Interviewer: What is the target?

Designer: A DUF1249 domain-containing protein from an unclassified member of the Xanthomonadaceae, or possibly one domain of it. The site combines a largely hydrophobic helical surface with neighbouring strands and loops.

Interviewer: The target sequence is: MSAVLSRIERLPRLSRLGWLMGLYAENHRKLERLLSPASLAEGRYLCAPAGRLPLRLEIICQHRFTTELALNYEMRDAAAAHSLPDPAAHIRCYHDARQAEATHFHVSRRWQDVLGLAPSPQVMLDHRLRMNTFLSKWLDYLHEQGYGRQALQAIPAKVLPKG

The starting design, a 77-residue minibinder, is: MSKKEIEKKIKEVVEKAKEALEKVRNPEKAGDPKELLKELIELLVEVMKLEYLEENPDLPFYFVHLGAAILKVKEKV

Computed backbone of the complex, before any changes:
């Protein structure tokens, strides 16, 4: 049973991998158009178009060919955040490959909490597809709502001690 | 499986991934593209399994590059 199903599923897995790599390429292009992350210094930024929720951007790490960043809405009210999904993404841009991926959404979840015990390679691939499809749609929404480099402001270094 | 055993496995898989990706970059040294494709797919699966077990920035890096290499080699098969 499982050996036959594994052989049949290998071909669909490669087509899903192709879909995922295309999605990563689209997300890199969308991030470049929205924020040009490679050209930003490490640090924190706020993007607050008039009448919209402020978007926080953190450029966590700039390497020669890789930018690591985080995007999330600025949350005002814990009660409101409790009842609605709160988009938050940790993203890596691989500029040499022209691909970007969301490495995780919702910081507090372990893979085991989302996927259960011993997920198959197909389940893991499908989870990556879902996360990065959501990122793709979120980036489109942000663009349409006027978020972007033009509304991006660096947050000054705190005058208070780190803590 | 201990954290030390997982980290040792990650290093082994990363070194194998580097070698396989060099074969993609150097087609004259690559040998049979069907065998290279199998090797790349097996490495991709190993990277996914290890990422499930431990957060390590090398794992998503090699996932992306192995994925791109698989698609490139598949076109030659």
């Amino acid at each position: 049973m499982s050996a036959v199903l594994s052989r049949i599923e290998r071909l669909p897995r490669l087509s899903r991998l192709g879909w995922l790599m295309g999605l990563y390429a689209e997300n890199h292009r969308k991030l470049e158009r929205l924020l040009s992350p490679a050209s930003l210094a490490e640090g924190r930024y706020l993007c607050a178009p008039a009448g919209r929720l402020p978007l926080r951007l953190e450029i966590i790490c700039q390497h020669r060919f890789t930018t690591e960043l985080a995007l999330n809405y600025e949350m005002r009210d814990a009660a409101a955040a409790h009842s609605l999904p709160d988009p938050a993404a940790h993203i890596r841009c691989y500029h040499d490959a022209r691909q970007a991926e969301a490495t995780h959404f919702h910081v507090s979840r372990r893979w085991q909490d989302v996927l259960g015990l011993a997920p198959s390679p197909q389940v893991m691939l499908d989870h990556r597809l879902r996360m990065n499809t959501f990122l793709s749609k979120w980036l489109d929404y942000l663009h349409e709502q006027g978020y972007g480099r033009q509304a991006l402001q660096a947050i000054p270094a705190k005058v208070l001690p780190k803590g | 499986m201990s954290k030390k055993e997982i980290e040792k496995k990650i290093k082994e898989v990363v070194e194998k991934a580097k070698e396989a990706l060099e074969k993609v970059r150097n087609p004259e040294k690559a040998g049979d593209p069907k065998e290279l494709l199998k090797e790349l797919i097996e490495l991709l699966v190993e990277v996914m399994k290890l990422e499930y077990l431990e957060e390590n920035p090398d794992l998503p890096f090699y996932f992306v590059h192995l994925g791109a290499a698989i698609l490139k080699v598949k076109e030659k098969v």

How do they meet?

Designer: The binder's second helix lies against target residues including Leu14, Leu17, Trp111 and Pro121. Its third reaches Met21, Tyr24 and Tyr94, among others. All structures and changes in binding here are computed, with no measurement to confirm them.

Interviewer: Each binder mutation goes into the incumbent, the best design so far. What does p.Phe61Tyr do?

Designer: It is predicted to boost binding. On the third helix, phenylalanine rests against the target's Tyr94. Tyrosine keeps that contact and adds a hydrogen bond to the target's Asp96, which probably explains the gain. This mutant becomes the incumbent.

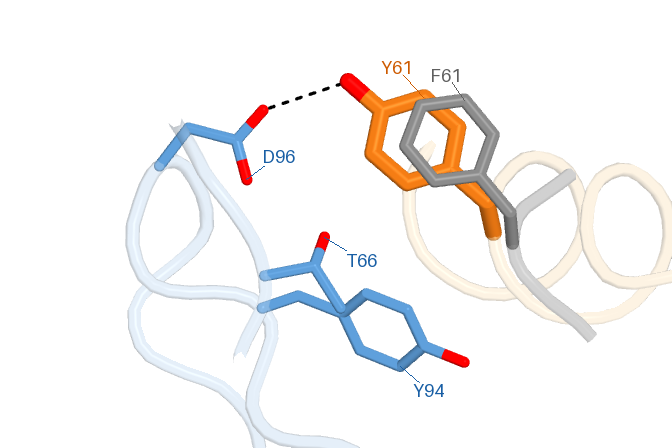
The p.Phe61Tyr site with target Thr66, Tyr94 and Asp96, showing the old side chain in gray, the new in orange and target residues in blue. Here and below, any dashes link polar atoms that lie close in one sampled model; the text goes by what most predictions agree on, which may be fewer bonds.

Interviewer: And p.Lys49Ile?

Designer: Predicted binding is much weaker. This second-helix lysine only grazes the target's Met124, while isoleucine meets the target's Leu5. The contacts don't explain so large a loss, though an exposed position may prefer a polar residue.

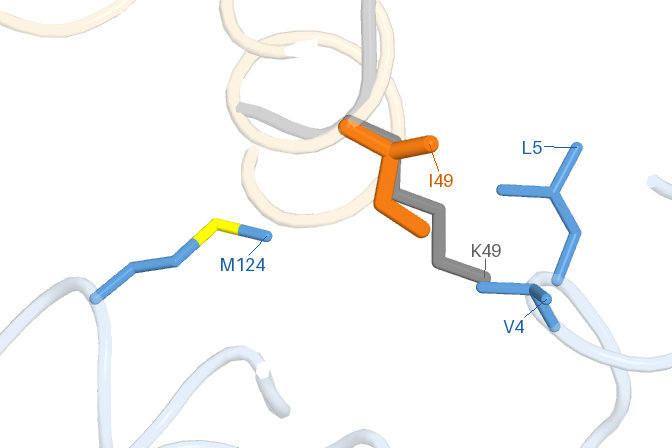
The p.Lys49Ile site with target Val4, Leu5 and Met124.

Interviewer: What about p.Pro57Lys?

Designer: It is expected to hurt, so the proline stays. Either residue merely brushes the target's Arg92. Perhaps proline helps shape the start of the third helix, or lysine's positive charge is unwelcome near arginine.

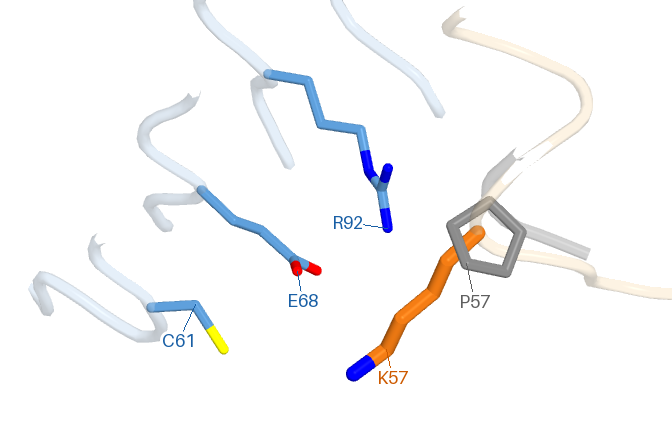
The p.Pro57Lys site with target Cys61, Glu68 and Arg92.

Interviewer: How does p.Phe63Glu fare?

Designer: It is far inferior by the score. The third-helix phenylalanine nestles against the target's Leu20, Tyr24 and Arg128. Glutamate forms a salt bridge with Arg128 but gives up the other contacts. Neither that bridge nor new hydrogen bonds from the binder's Glu51 and Tyr52 appear to make up for the ring.

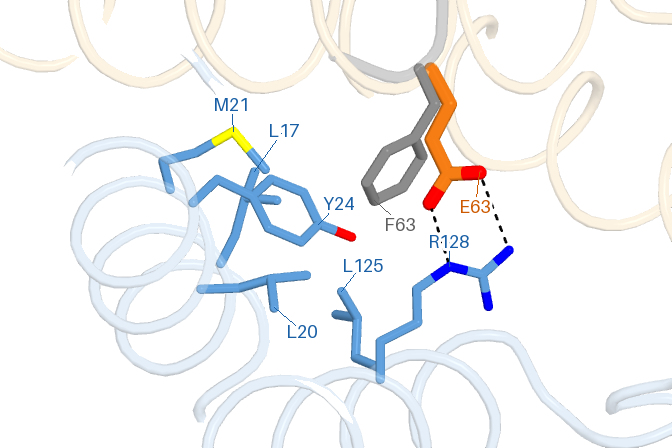
The p.Phe63Glu site with target Leu20, Tyr24 and Arg128.

Interviewer: What happens with p.Pro60Val?

Designer: It is predicted to diminish binding sharply. Proline lies at the fringe of the target's Arg92, Tyr94 and Glu101, whereas valine presses against Tyr94. Since the closer contact brings no benefit, I suspect proline matters for the shape of the third helix.

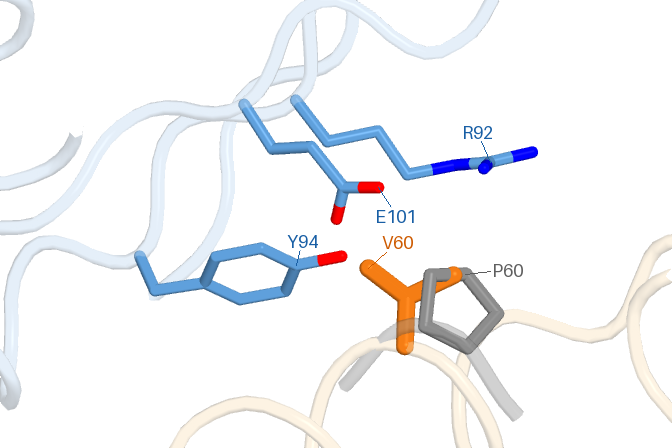
The p.Pro60Val site with target Arg92, Tyr94 and Glu101.

Interviewer: And p.Phe63Met?

Designer: Predicted binding is far weaker. Methionine keeps contact with the target's Arg128 but loses Leu20 and Tyr24, and contacts gained elsewhere don't rescue it. A flexible hydrophobic chain seems a poor substitute for a flat ring.

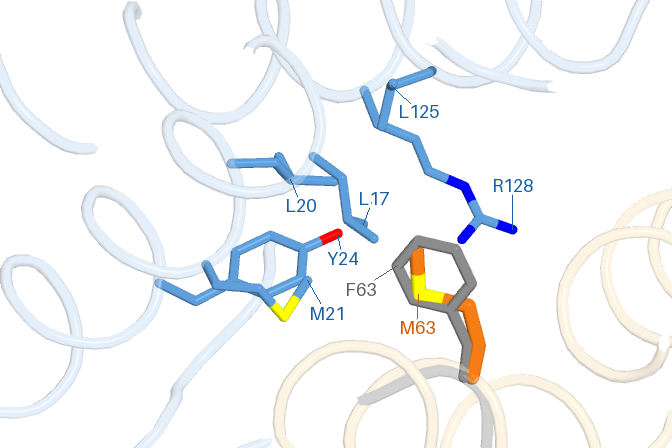
The p.Phe63Met site with target Leu20, Tyr24 and Arg128.

Interviewer: What does p.Lys49Asp do?

Designer: The score is essentially unchanged, and the incumbent stands. Lysine's light touch on the target's Met124 gives way to a salt bridge with the target's Arg10. Either charge is tolerated where isoleucine is not, which fits a position exposed to water, where salt bridges often add little.

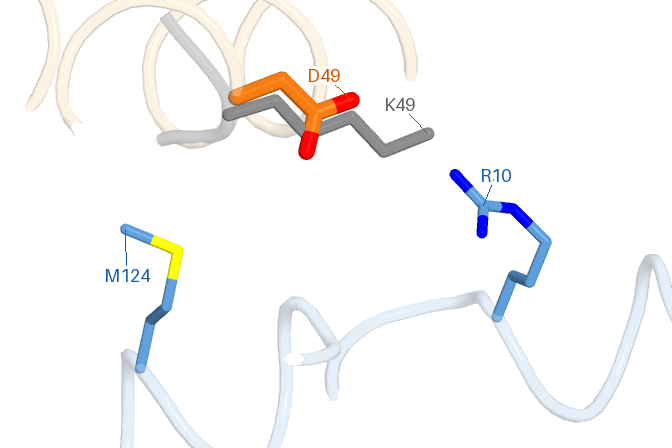
The p.Lys49Asp site with target Arg10 and Met124.

Interviewer: How about p.Phe63Tyr?

Designer: It is expected to hurt badly. Tyrosine retains the target's Leu20 and Arg128 and touches Met21, but loses Tyr24. Its hydroxyl may displace the ring, or be costly to bury without a hydrogen-bonding partner.

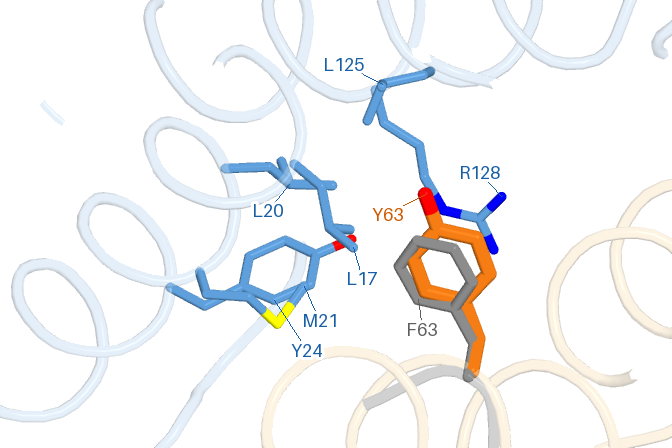
The p.Phe63Tyr site with target Leu20, Met21, Tyr24 and Arg128.

Interviewer: And p.Leu71Phe?

Designer: Predicted binding is about the same, so leucine stays. From the third helix, it covers the target's Gly18 and Met21. Phenylalanine keeps both and reaches Leu17, while the binder's Val45 loses the target's Pro121. There seems to be room for a ring, but no net reward.

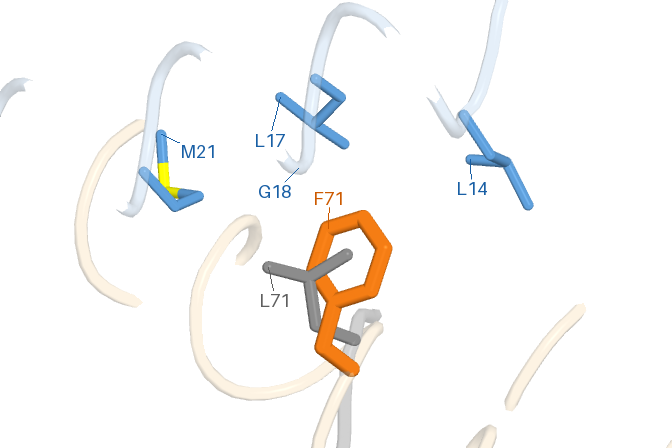
The p.Leu71Phe site with target Leu17, Gly18 and Met21.

Interviewer: What comes of p.Met48Tyr?

Designer: That mutant is markedly inferior by the score. In the incumbent, this second-helix methionine fits against the target's Pro12, Pro121 and Met124. Tyrosine keeps Pro121 and Met124 but loses Pro12. A rigid, bulky ring probably cannot follow this surface as methionine does.

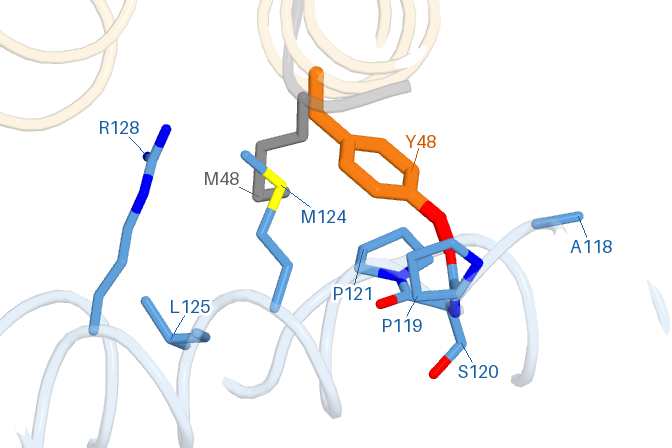
The p.Met48Tyr site with target Pro121, Met124 and Leu125.

Interviewer: What about p.Phe63Leu?

Designer: It is predicted to diminish binding greatly. Leucine loses the target's Leu20 and Tyr24 and only skims Arg128. Though hydrophobic, it appears to lack the reach and shape to fill the space.

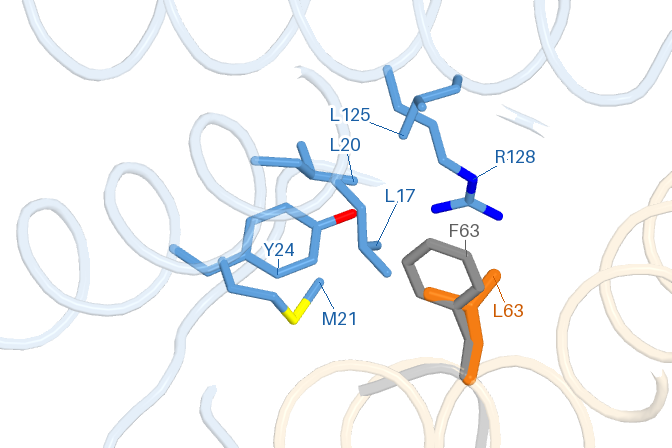
The p.Phe63Leu site with target Leu20, Tyr24 and Arg128.

Interviewer: And p.Phe63Asp?

Designer: Predicted binding is much weaker. Like glutamate, aspartate trades the ring's packing for a salt bridge with the target's Arg128. Each of these replacements for Phe63 loses the target's Tyr24, suggesting that this aromatic contact matters.

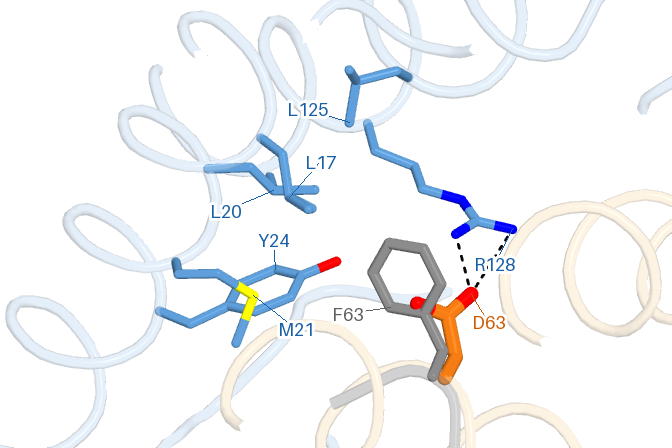
The p.Phe63Asp site with target Leu20, Tyr24 and Arg128.

Interviewer: How does p.Ala68Asn fare?

Designer: It is superior by the score. The third-helix alanine scarcely reaches the target's Met21 and Gln99. Asparagine's longer, polar side chain forms a hydrogen bond with Gln99, the likely source of the gain. The binder's Tyr61 also settles against the target's Asp96. The new incumbent carries both p.Phe61Tyr and p.Ala68Asn.

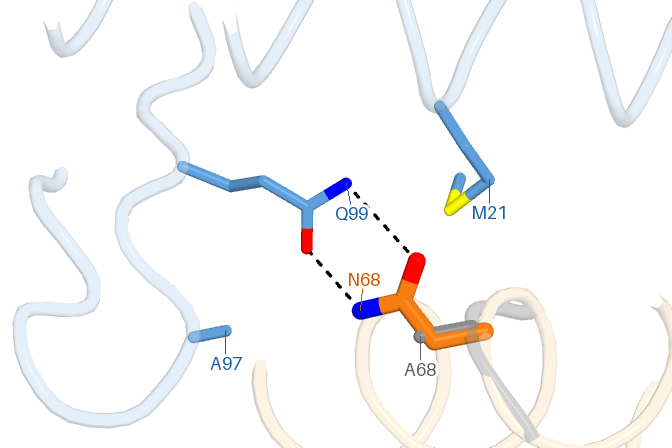
The p.Ala68Asn site with target Met21, Ala97 and Gln99.

Interviewer: What does p.Tyr61Ile do?

Designer: It is expected to hurt, and tyrosine stays. Isoleucine still touches the target's Tyr94 but loses both the packing and the hydrogen bond with Asp96. The binder's His65 also loses its hydrogen bond to Asp96, and its Val64 parts from the target's Gln99. Tyrosine may therefore help position its neighbours.

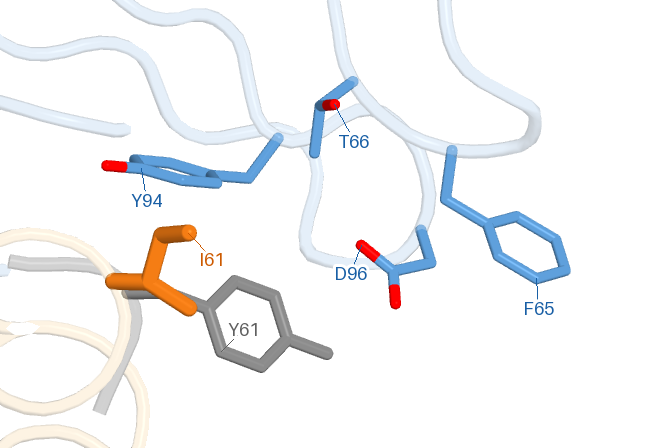
The p.Tyr61Ile site with target Phe65, Tyr94 and Asp96.

Interviewer: And p.Val64Thr?

Designer: It makes no clear difference to predicted binding, so it is not kept. The third-helix valine touches the target's Tyr24, Tyr94 and Gln99. Threonine loses Tyr24 but holds the others, and its similar branched shape probably makes it tolerable.

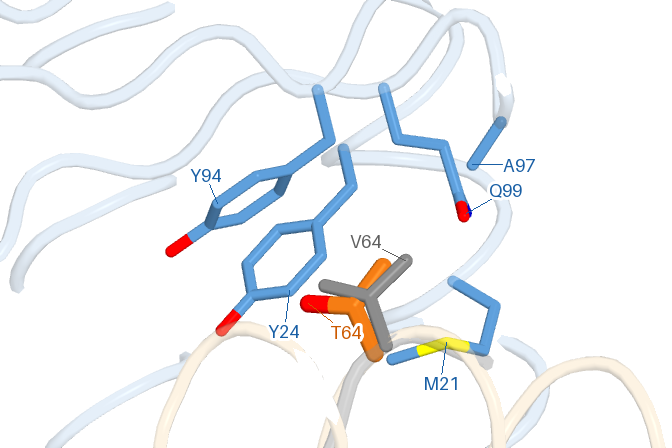
The p.Val64Thr site with target Tyr24, Tyr94 and Gln99.

Interviewer: What about p.Ile41Leu?

Designer: By the score it is about level, and isoleucine remains. On the second helix, isoleucine leans on the target's Leu14, while leucine only brushes Leu11 and Leu14. The binder's Ile70 also loses Leu14, yet this edge of the interface seems to tolerate the looser fit.

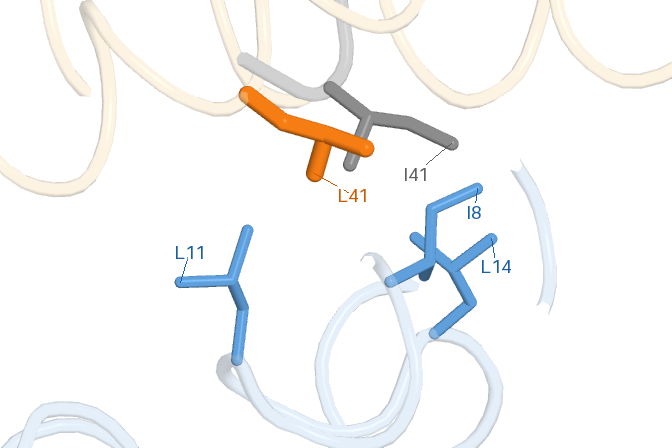
The p.Ile41Leu site with target Ile8, Leu11 and Leu14.

Interviewer: And p.Leu71Tyr?

Designer: It is predicted to diminish binding, so the incumbent stands. Tyrosine lies against the target's Leu17 and Gly18 and hydrogen-bonds to the backbone of Leu14 and Gly18. However, it loses Met21, which leucine and phenylalanine both touch. The new bonds may not repay that loss and the cost of burying a hydroxyl.

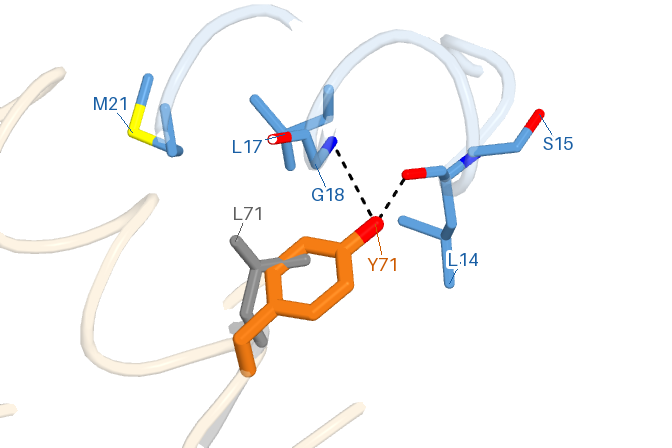
The p.Leu71Tyr site with target Leu14, Leu17, Gly18 and Met21.

Interviewer: Which design is best overall?

Designer: The one carrying p.Phe61Tyr and p.Ala68Asn. It is far superior to the start by the score, and its interface is modelled with confidence.

Its sequence is: MSKKEIEKKIKEVVEKAKEALEKVRNPEKAGDPKELLKELIELLVEVMKLEYLEENPDLPYYFVHLGNAILKVKEKV

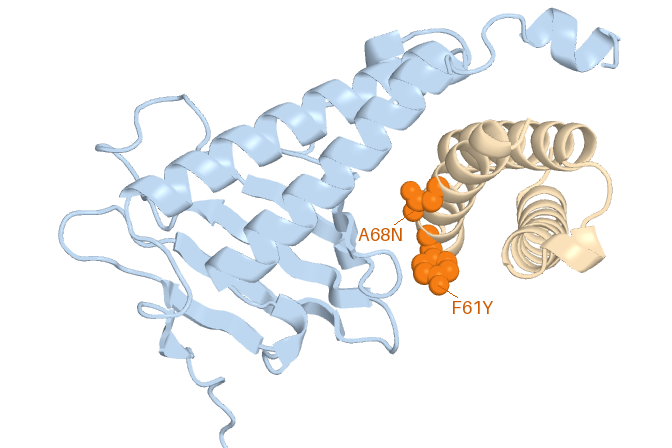
The whole final complex, with the target in pale blue, the binder in pale orange and the side chains that differ from the start as orange spheres.

Interviewer: So what does this target want from a binder?

Designer: The predictions favor a close-fitting hydrophobic core with hydrogen bonds beside it. The core needs phenylalanine at binder position 63, against the target's Leu20, Met21, Tyr24 and Arg128. It prefers flexible methionine to tyrosine at 48, and leucine or phenylalanine at 71, covering the target's Gly18 and Met21. The binder's Leu44, Val45, Glu51, Tyr52, Ile70 and Lys74 also line the interface, though their importance is untested.

Alongside the core, the predictions favor tyrosine at 61 and asparagine at 68, bonding to the target's Asp96 and Gln99. Positions 41 and 64 accept similarly sized substitutes, and 49 accepts either charge. The modelled results argue against isoleucine at 49 or 61, replacing the prolines at 57 and 60, adding a hydroxyl-bearing ring at 63 or 71, and trading core packing for a salt bridge.